# A minibinder on the helical face of a Vagococcus nucleotidyltransferase

The surface this binder covers is mostly helix: a strip of leucines, isoleucines and alanines, dotted with acidic side chains. It belongs to a nucleotidyltransferase family protein from Vagococcus elongatus.

The target: MIVTKLEMMTLDREAFISLIIADRDILTLLEIIETLDLPQVCLCAGTIRTHVWDTLSGKTSNYAGDVDIAFFDPSATQNETAVIEEFLKKNHPQFDWEVKNQAHMHLSNDASEPYGGVVDALGKFPETCTAVGIYKTQDEFKLLAPHGIEDILNFVVRPTPYFLKSPQRMKKYYQRQEKKQWHKYWERIQYR

The 63-residue starting binder: VSSRFLEDFSPEERELGEKFLEWVEAYRSGEIKFNYSQHRDFPPEVVQKVFARYFLALAEANR

Backbone model:
Amino acid sequence: MIVTKLEMMTLDREAFISLIIADRDILTLLEIIETLDLPQVCLCAGTIRTHVWDTLSGKTSNYAGDVDIAFFDPSATQNETAVIEEFLKKNHPQFDWEVKNQAHMHLSNDASEPYGGVVDALGKFPETCTAVGIYKTQDEFKLLAPHGIEDILNFVVRPTPYFLKSPQRMKKYYQRQEKKQWHKYWERIQYR
Amino acid sequence: VSSRFLEDFSPEERELGEKFLEWVEAYRSGEIKFNYSQHRDFPPEVVQKVFARYFLALAEANR
Repeated sequence: MIVTKLEMMTLDREAFISLIIADRDILTLLEIIETLDLPQVCLCAGTIRTHVWDTLSGKTSNYAGDVDIAFFDPSATQNETAVIEEFLKKNHPQFDWEVKNQAHMHLSNDASEPYGGVVDALGKFPETCTAVGIYKTQDEFKLLAPHGIEDILNFVVRPTPYFLKSPQRMKKYYQRQEKKQWHKYWERIQYR
Repeated sequence: VSSRFLEDFSPEERELGEKFLEWVEAYRSGEIKFNYSQHRDFPPEVVQKVFARYFLALAEANR
């Protein structure tokens, strides 16, 4: 597979983005999110993961999906985040918005230190396959993938290094996996 | 990019899939730069099928 491997080295990030933004709802979400003008904003996590796994599986899983939006603004309050989410729910009620300012999520996620930005926060998510984000700027699309895209593309469910280093985080990780039951929705799921 | 990615396409989809593969090949060969605006000239189902098959083939090659 020499030609296929060379194609992967030159095409993978572009093909991954293209696979995602070809979906009309995803493109609409990215356009809406761009208008919010939030610092370090991206569509992320389960929204991307579910879409990728459904597309690669050739089916609609009906897995319940929030629209996961991350941004990073240390100067904003939780009330300002609530205002943004309410605006989105009112103006685009067809989507289940979940907006999180990652500057404040370290307390909820048992982090010992504040995050250094949205990419830092993504890198400390529970699974490497969840640690992905996409944003639109004009006619360009940018991928945030601090752990790469190999795990999400291959249906590999493994903890991030941040979770692996803490017995307390790993306990929550396994509780999360027991609740999520992703193997019931996608046959290719591999727990590592 | 191989035309094997078009095996499951309907006759109506195949012409558009061939044009999309020509565009992908021009990018892969360095003839053009990747351009998301031109990507939008193709139906989403064509783009998704081609790249989904690409990633599936890659996963099988790496087993």

All structures here are computer models, and their effects on binding are predicted, not measured. Below, a “position” is always on the binder, while a name like L11 is always a target residue.

## The third helix and its neighbours

Does Q to K at position 48, with L to K at position 58, reduce predicted binding? The glutamine rests on A22 and T55, the leucine on M8.

No, it increases it, and both replacements carry forward. The lysines form salt bridges, position 48 with D23 and position 58 with D12, so complementary charge probably explains the gain.

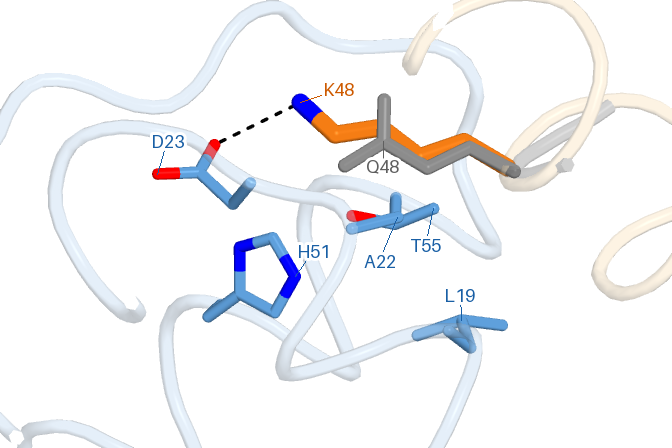
Q to K at position 48 near A22, D23 and T55, with the old side chain gray, the new one orange and target residues blue. Dashes in these pictures mark polar contacts in a single prediction; only those that persist from model to model count as bonds in the text.

True or false: F to H at position 34, with Y to R at position 54, would boost predicted affinity. The phenylalanine touches E14; the tyrosine lies on L11 and A15 and hydrogen-bonds to D12.

False; it drops sharply, and no reliable pose emerges. Both newcomers are more polar, which may suit these packing sites poorly.

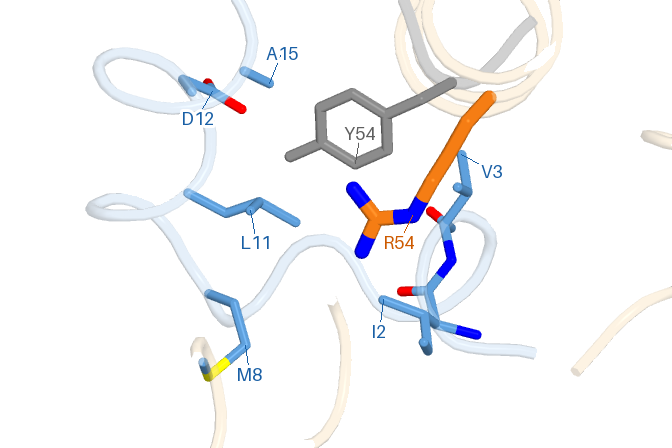
Y to R at position 54, overlaid on the earlier pose near L11, D12 and A15.

Would I regret ordering Y to M at position 36 plus Y to H at position 54? The first tyrosine covers I17, I21 and F141; the second still holds D12.

Probably; predicted binding gets much worse, with no convincing placement. Histidine may be too short to reach D12, though methionine could also be responsible.

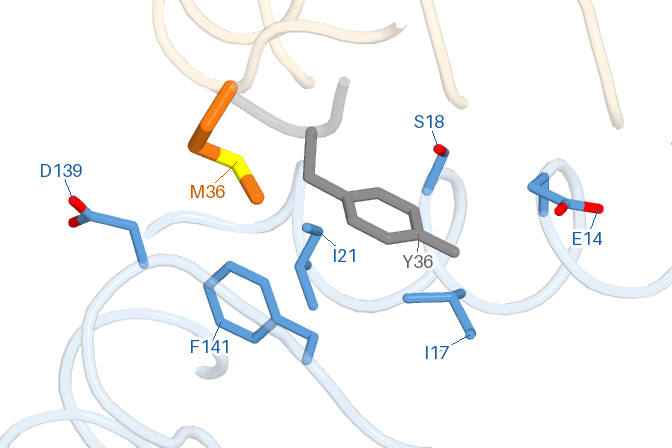
Y to M at position 36, overlaid on the earlier pose near I17, I21 and F141.

Is the variant with F to Y at position 34 and P to T at position 44 a poorer binder than the best design so far? The phenylalanine meets E14, while the proline grazes A22 and R24.

Yes, far poorer in the prediction, and its pose is uncertain. Losing proline might loosen the start of the third helix.

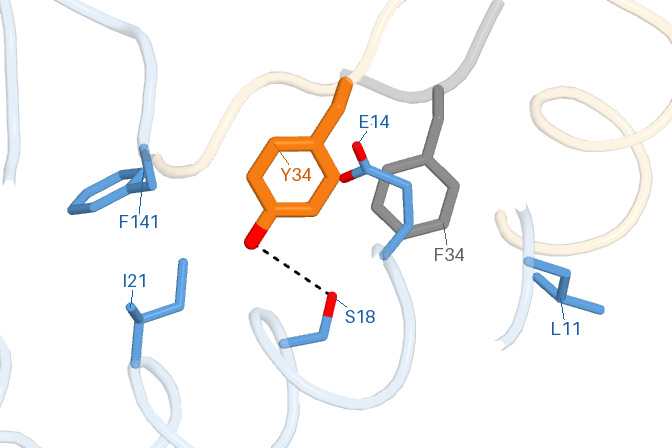
F to Y at position 34, near L11 and E14.

## Around the target's L11

A basic question: what do F to E at position 5 and V to Y at position 24 do to affinity? The phenylalanine has no lasting target contact; the valine sits against L11.

They greatly reduce predicted affinity, leaving no dependable pose. Tyrosine may crowd L11, or glutamate may disturb the binder's own packing.

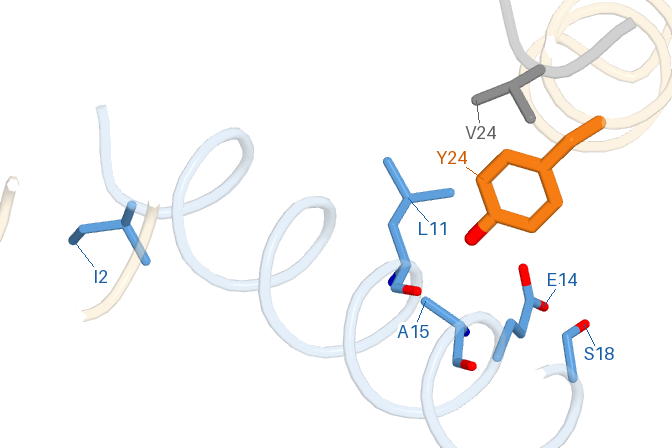
V to Y at position 24, near L11, E14 and A15.

Does Y to A at position 27, with Y to L at position 36, reduce predicted binding? These tyrosines touch E14 and the I17, I21 and F141 patch, respectively.

No, it increases it, and both stay. The binder shifts: alanine meets E7, M8 and L11, and leucine meets L11, E14 and A15. Positions 20 and 34 also reach L11. Smaller side chains plausibly let the binder settle around that leucine.

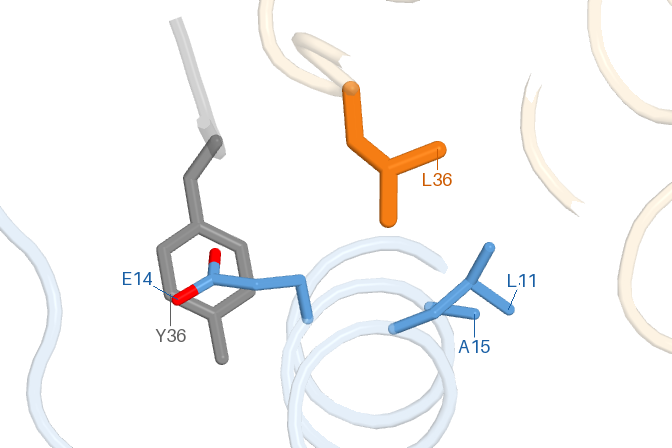
Y to L at position 36 near L11, E14 and A15, with the old binder overlaid on the new pose.

True or false: V to I at position 24, with F to Y at position 34, would boost predicted affinity. Both existing residues lean on L11.

False; it falls steeply, and the model cannot place the binder reliably. Position 24 may have little spare room, but neither replacement is tested alone.

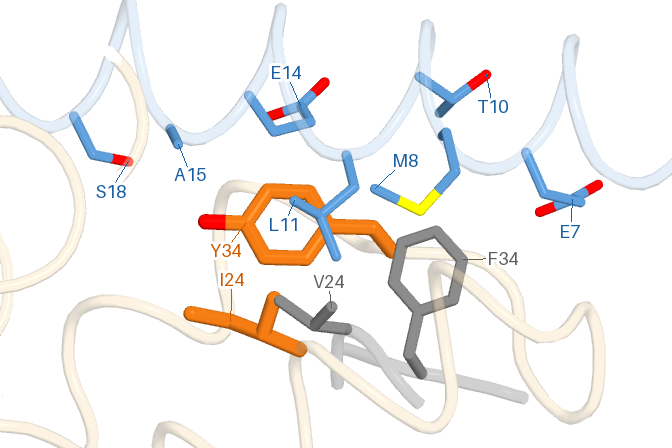
V to I at position 24 and F to Y at position 34, overlaid on the earlier pose near L11.

Would I regret ordering F to Y at position 34 with P to D at position 43? The phenylalanine touches L11; the proline makes no consistent contact.

Probably; predicted binding worsens. Tyrosine keeps L11 and hydrogen-bonds to the backbone of E7, while aspartate stays clear of the target. Position 36 loses A15 and position 55 loses D12, perhaps outweighing the new bond.

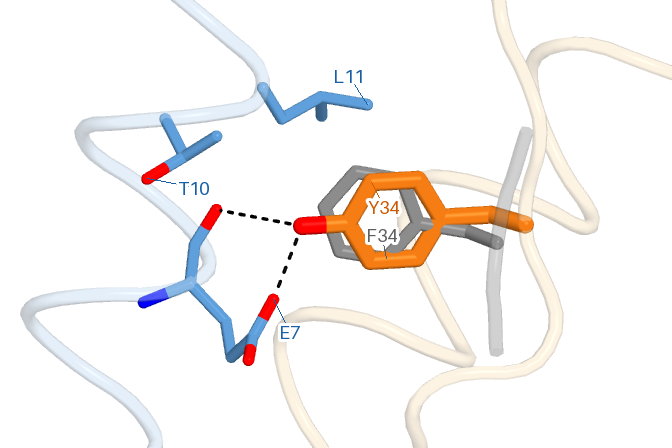
F to Y at position 34, near E7, T10 and L11.

Does F to W at position 20, with Y to F at position 54, make a poorer binder than the best design so far? The phenylalanine covers L11 and A15; the tyrosine touches L11 and hydrogen-bonds to D12.

Yes, a much poorer one, computationally. In a different pose, tryptophan touches A15 and hydrogen-bonds to S18, while position 54 lands on L6, M9 and L11. Removing the hydroxyl forfeits the D12 bond, possibly an anchor.

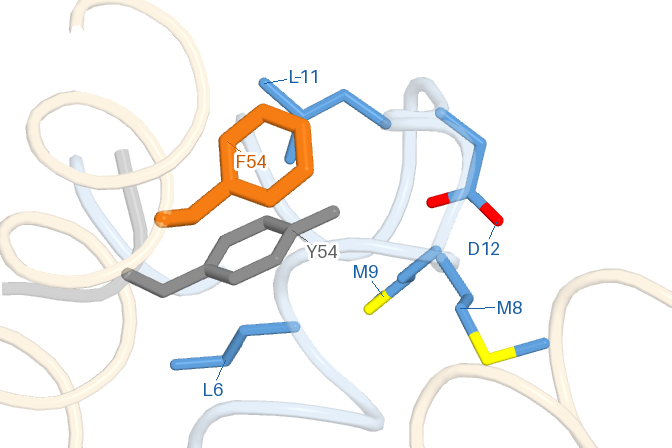
Y to F at position 54, near L6, M9, L11 and D12.

## The acidic residues and the rim

What do K to N at position 48 and K to F at position 58 do to affinity? These lysines pair with D23 and D12.

Predicted affinity plunges, and no trustworthy pose remains. Neutral side chains cannot form either salt bridge, the likely cause.

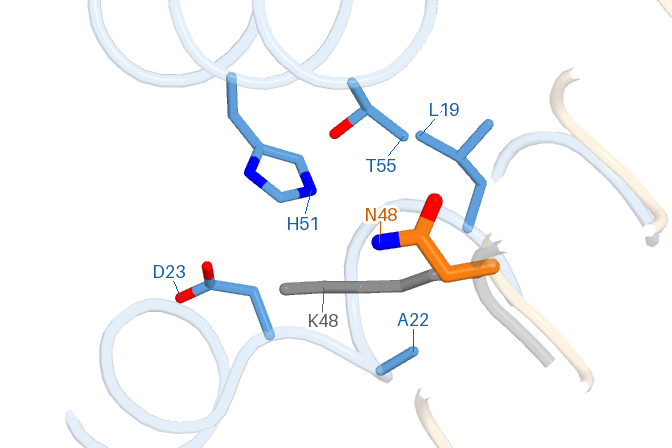
K to N at position 48, near A22, D23 and T55.

Do S to L at position 29, L to M at position 56 and K to V at position 58 reduce predicted binding? Serine brushes T4, leucine touches the target's L56, and lysine pairs with D12.

Yes, severely, with no settled pose. Losing the charge opposite D12 is again a suspect, though the other replacements may contribute.

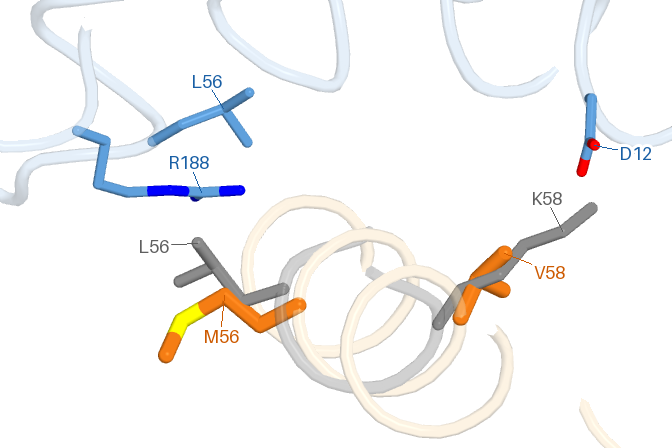
L to M at position 56 and K to V at position 58, near the target's D12, L56 and R188.

True or false: F to Y at position 34, with H to F at position 39, would boost predicted affinity. The phenylalanine rests on L11, and the histidine hydrogen-bonds to S18.

False; it stays about level, so neither is kept. Tyrosine retains L11, while position 39 only skims S18. New contacts with R188, including a salt bridge from position 60, may offset the lost bond.

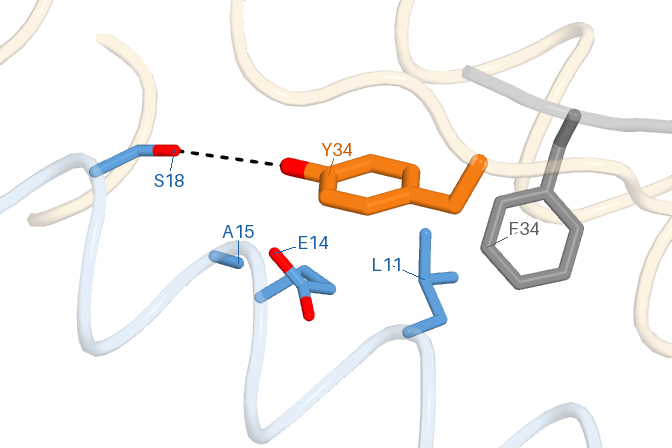
F to Y at position 34 near L11, with the old binder overlaid on the new pose.

Would I regret ordering P to L at position 44 and L to I at position 56? The proline just reaches A22; the leucine meets the target's L56.

Not really; predicted binding is essentially unchanged, and the best design so far stands. Position 44 spreads over A22, D23, R24 and L27, and isoleucine keeps L56. But position 48 stops packing against D23, possibly cancelling any benefit.

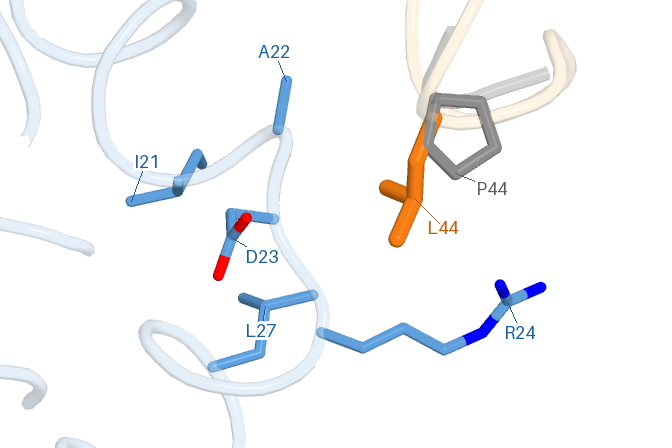
P to L at position 44, near A22, D23, R24 and L27.

## The central helix face and the F141 patch

Does R to A at position 28, with F to A at position 51, make a poorer binder than the best design so far? Arginine touches M8 and makes a backbone hydrogen bond with T4; phenylalanine spans A15, S18 and L19.

No, a better one is predicted, and both alanines carry forward. Position 28 now meets L11 and E14, and position 51 keeps L19. Shedding bulk seems to let the binder reseat, with positions 34 and 36 now against F141.

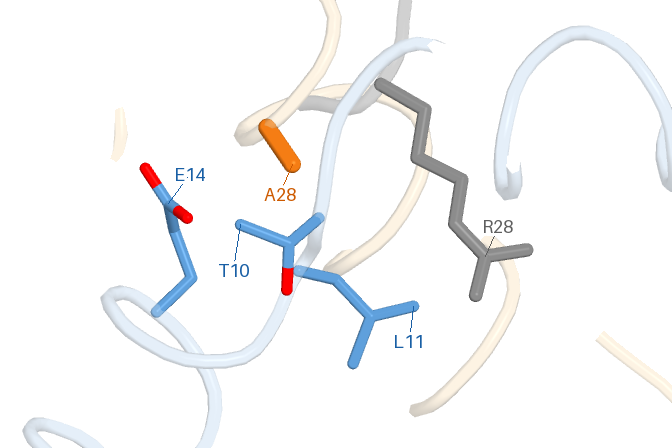
R to A at position 28 near T10, L11 and E14, with the old binder overlaid on the new pose.

What do L to K at position 36, F to M at position 55 and A to P at position 59 do to affinity? Leucine contacts L27, D139 and F141; phenylalanine covers D12, A15, F16, L19 and L153; alanine grazes N154 and R188.

They lower predicted affinity drastically, leaving the pose unresolved. Charge in a greasy site, a missing ring and a helix-breaking proline are all plausible causes.

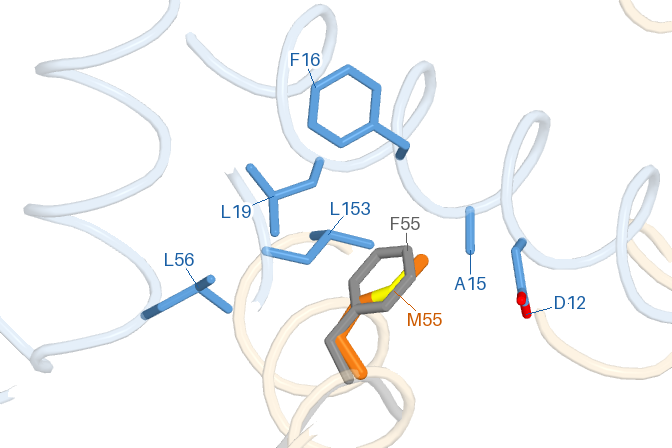
F to M at position 55, near A15, F16, L19 and L153.

Does E to V at position 25, with V to K at position 47, reduce predicted binding? Glutamate lies against L11, valine against S18 and A22.

Yes, heavily, and no credible pose is found. Lysine may be too long and charged to fit against those small residues.

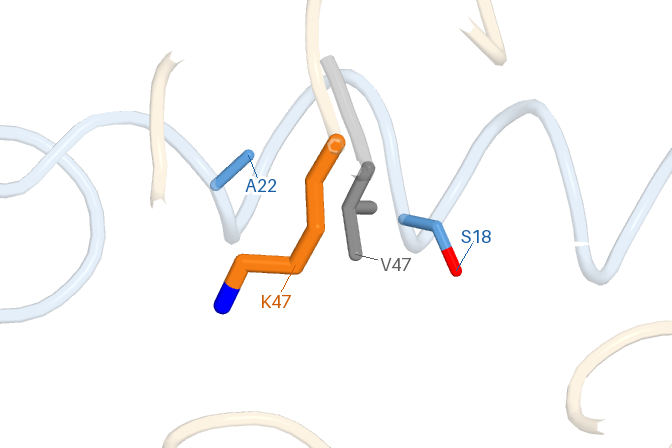
V to K at position 47, near S18 and A22.

True or false: F to Y at position 34, N to T at position 35 and H to F at position 39 would boost predicted affinity. Phenylalanine now covers E14, I17, S18, I21 and F141; asparagine touches D139; histidine touches I21 and hydrogen-bonds to S18.

True, it rises, and all three stay. Tyrosine hydrogen-bonds to the side chain and backbone of S18, position 39 packs against S18, I21 and A22, and threonine hardly touches D139. The same aromatic pair made no difference earlier, so the shifted pose probably matters, although threonine may also help.

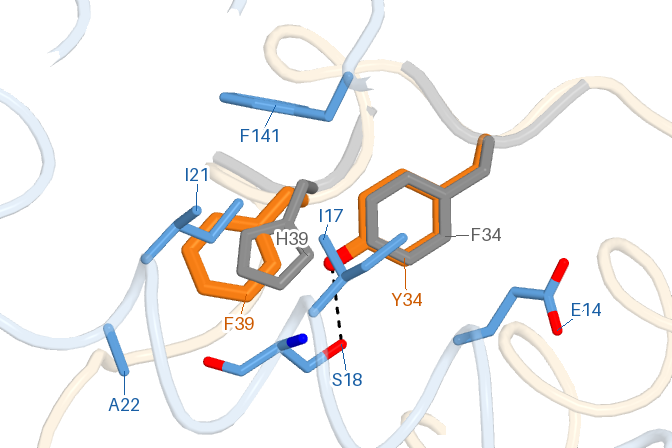
F to Y at position 34 and H to F at position 39, near I17, S18, I21, A22 and F141.

## What this surface wants

That step gives the overall best design, predicted to bind far better than the start, with a confidently modelled interface: VSSRFLEDFSPEERELGEKFLEWVEAAASGEIKYTLSQFRDFPPEVVKKVAARYFLAKAEANR

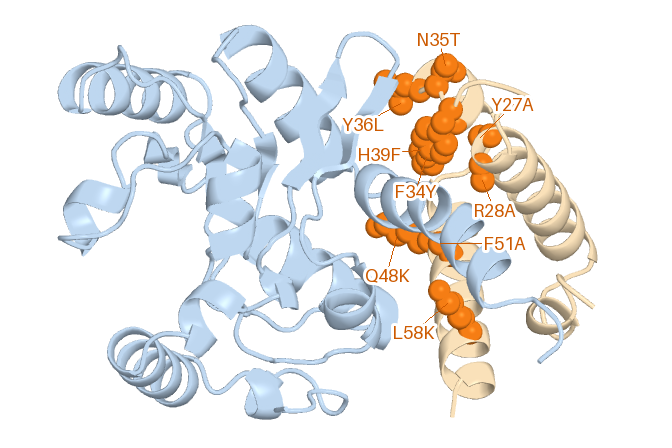
The final complex, with the target pale blue, the binder pale orange and side chains that differ from the start as orange spheres.

Because replacements come in groups, individual preferences remain inferences. The predictions favor lysines at positions 48 and 58, facing D23 and D12, and a tyrosine at position 54 that both packs on L11 and hydrogen-bonds to D12.

They favor compact side chains where the helices meet: alanine at positions 27, 28 and 51, and valine at 24 and 47. Larger hydrophobic residues fit beside them, with leucine at position 36 on F141, phenylalanine at 39 on I21 and A22, and phenylalanine at 55 on F16 and L153. Tyrosine suits position 34 once its hydroxyl can reach S18.

The models argue against neutralizing the lysines, replacing the tyrosine at position 54, enlarging position 24, or putting charge at positions 36 and 47. Extra contacts at the rim bring no clear predicted gain.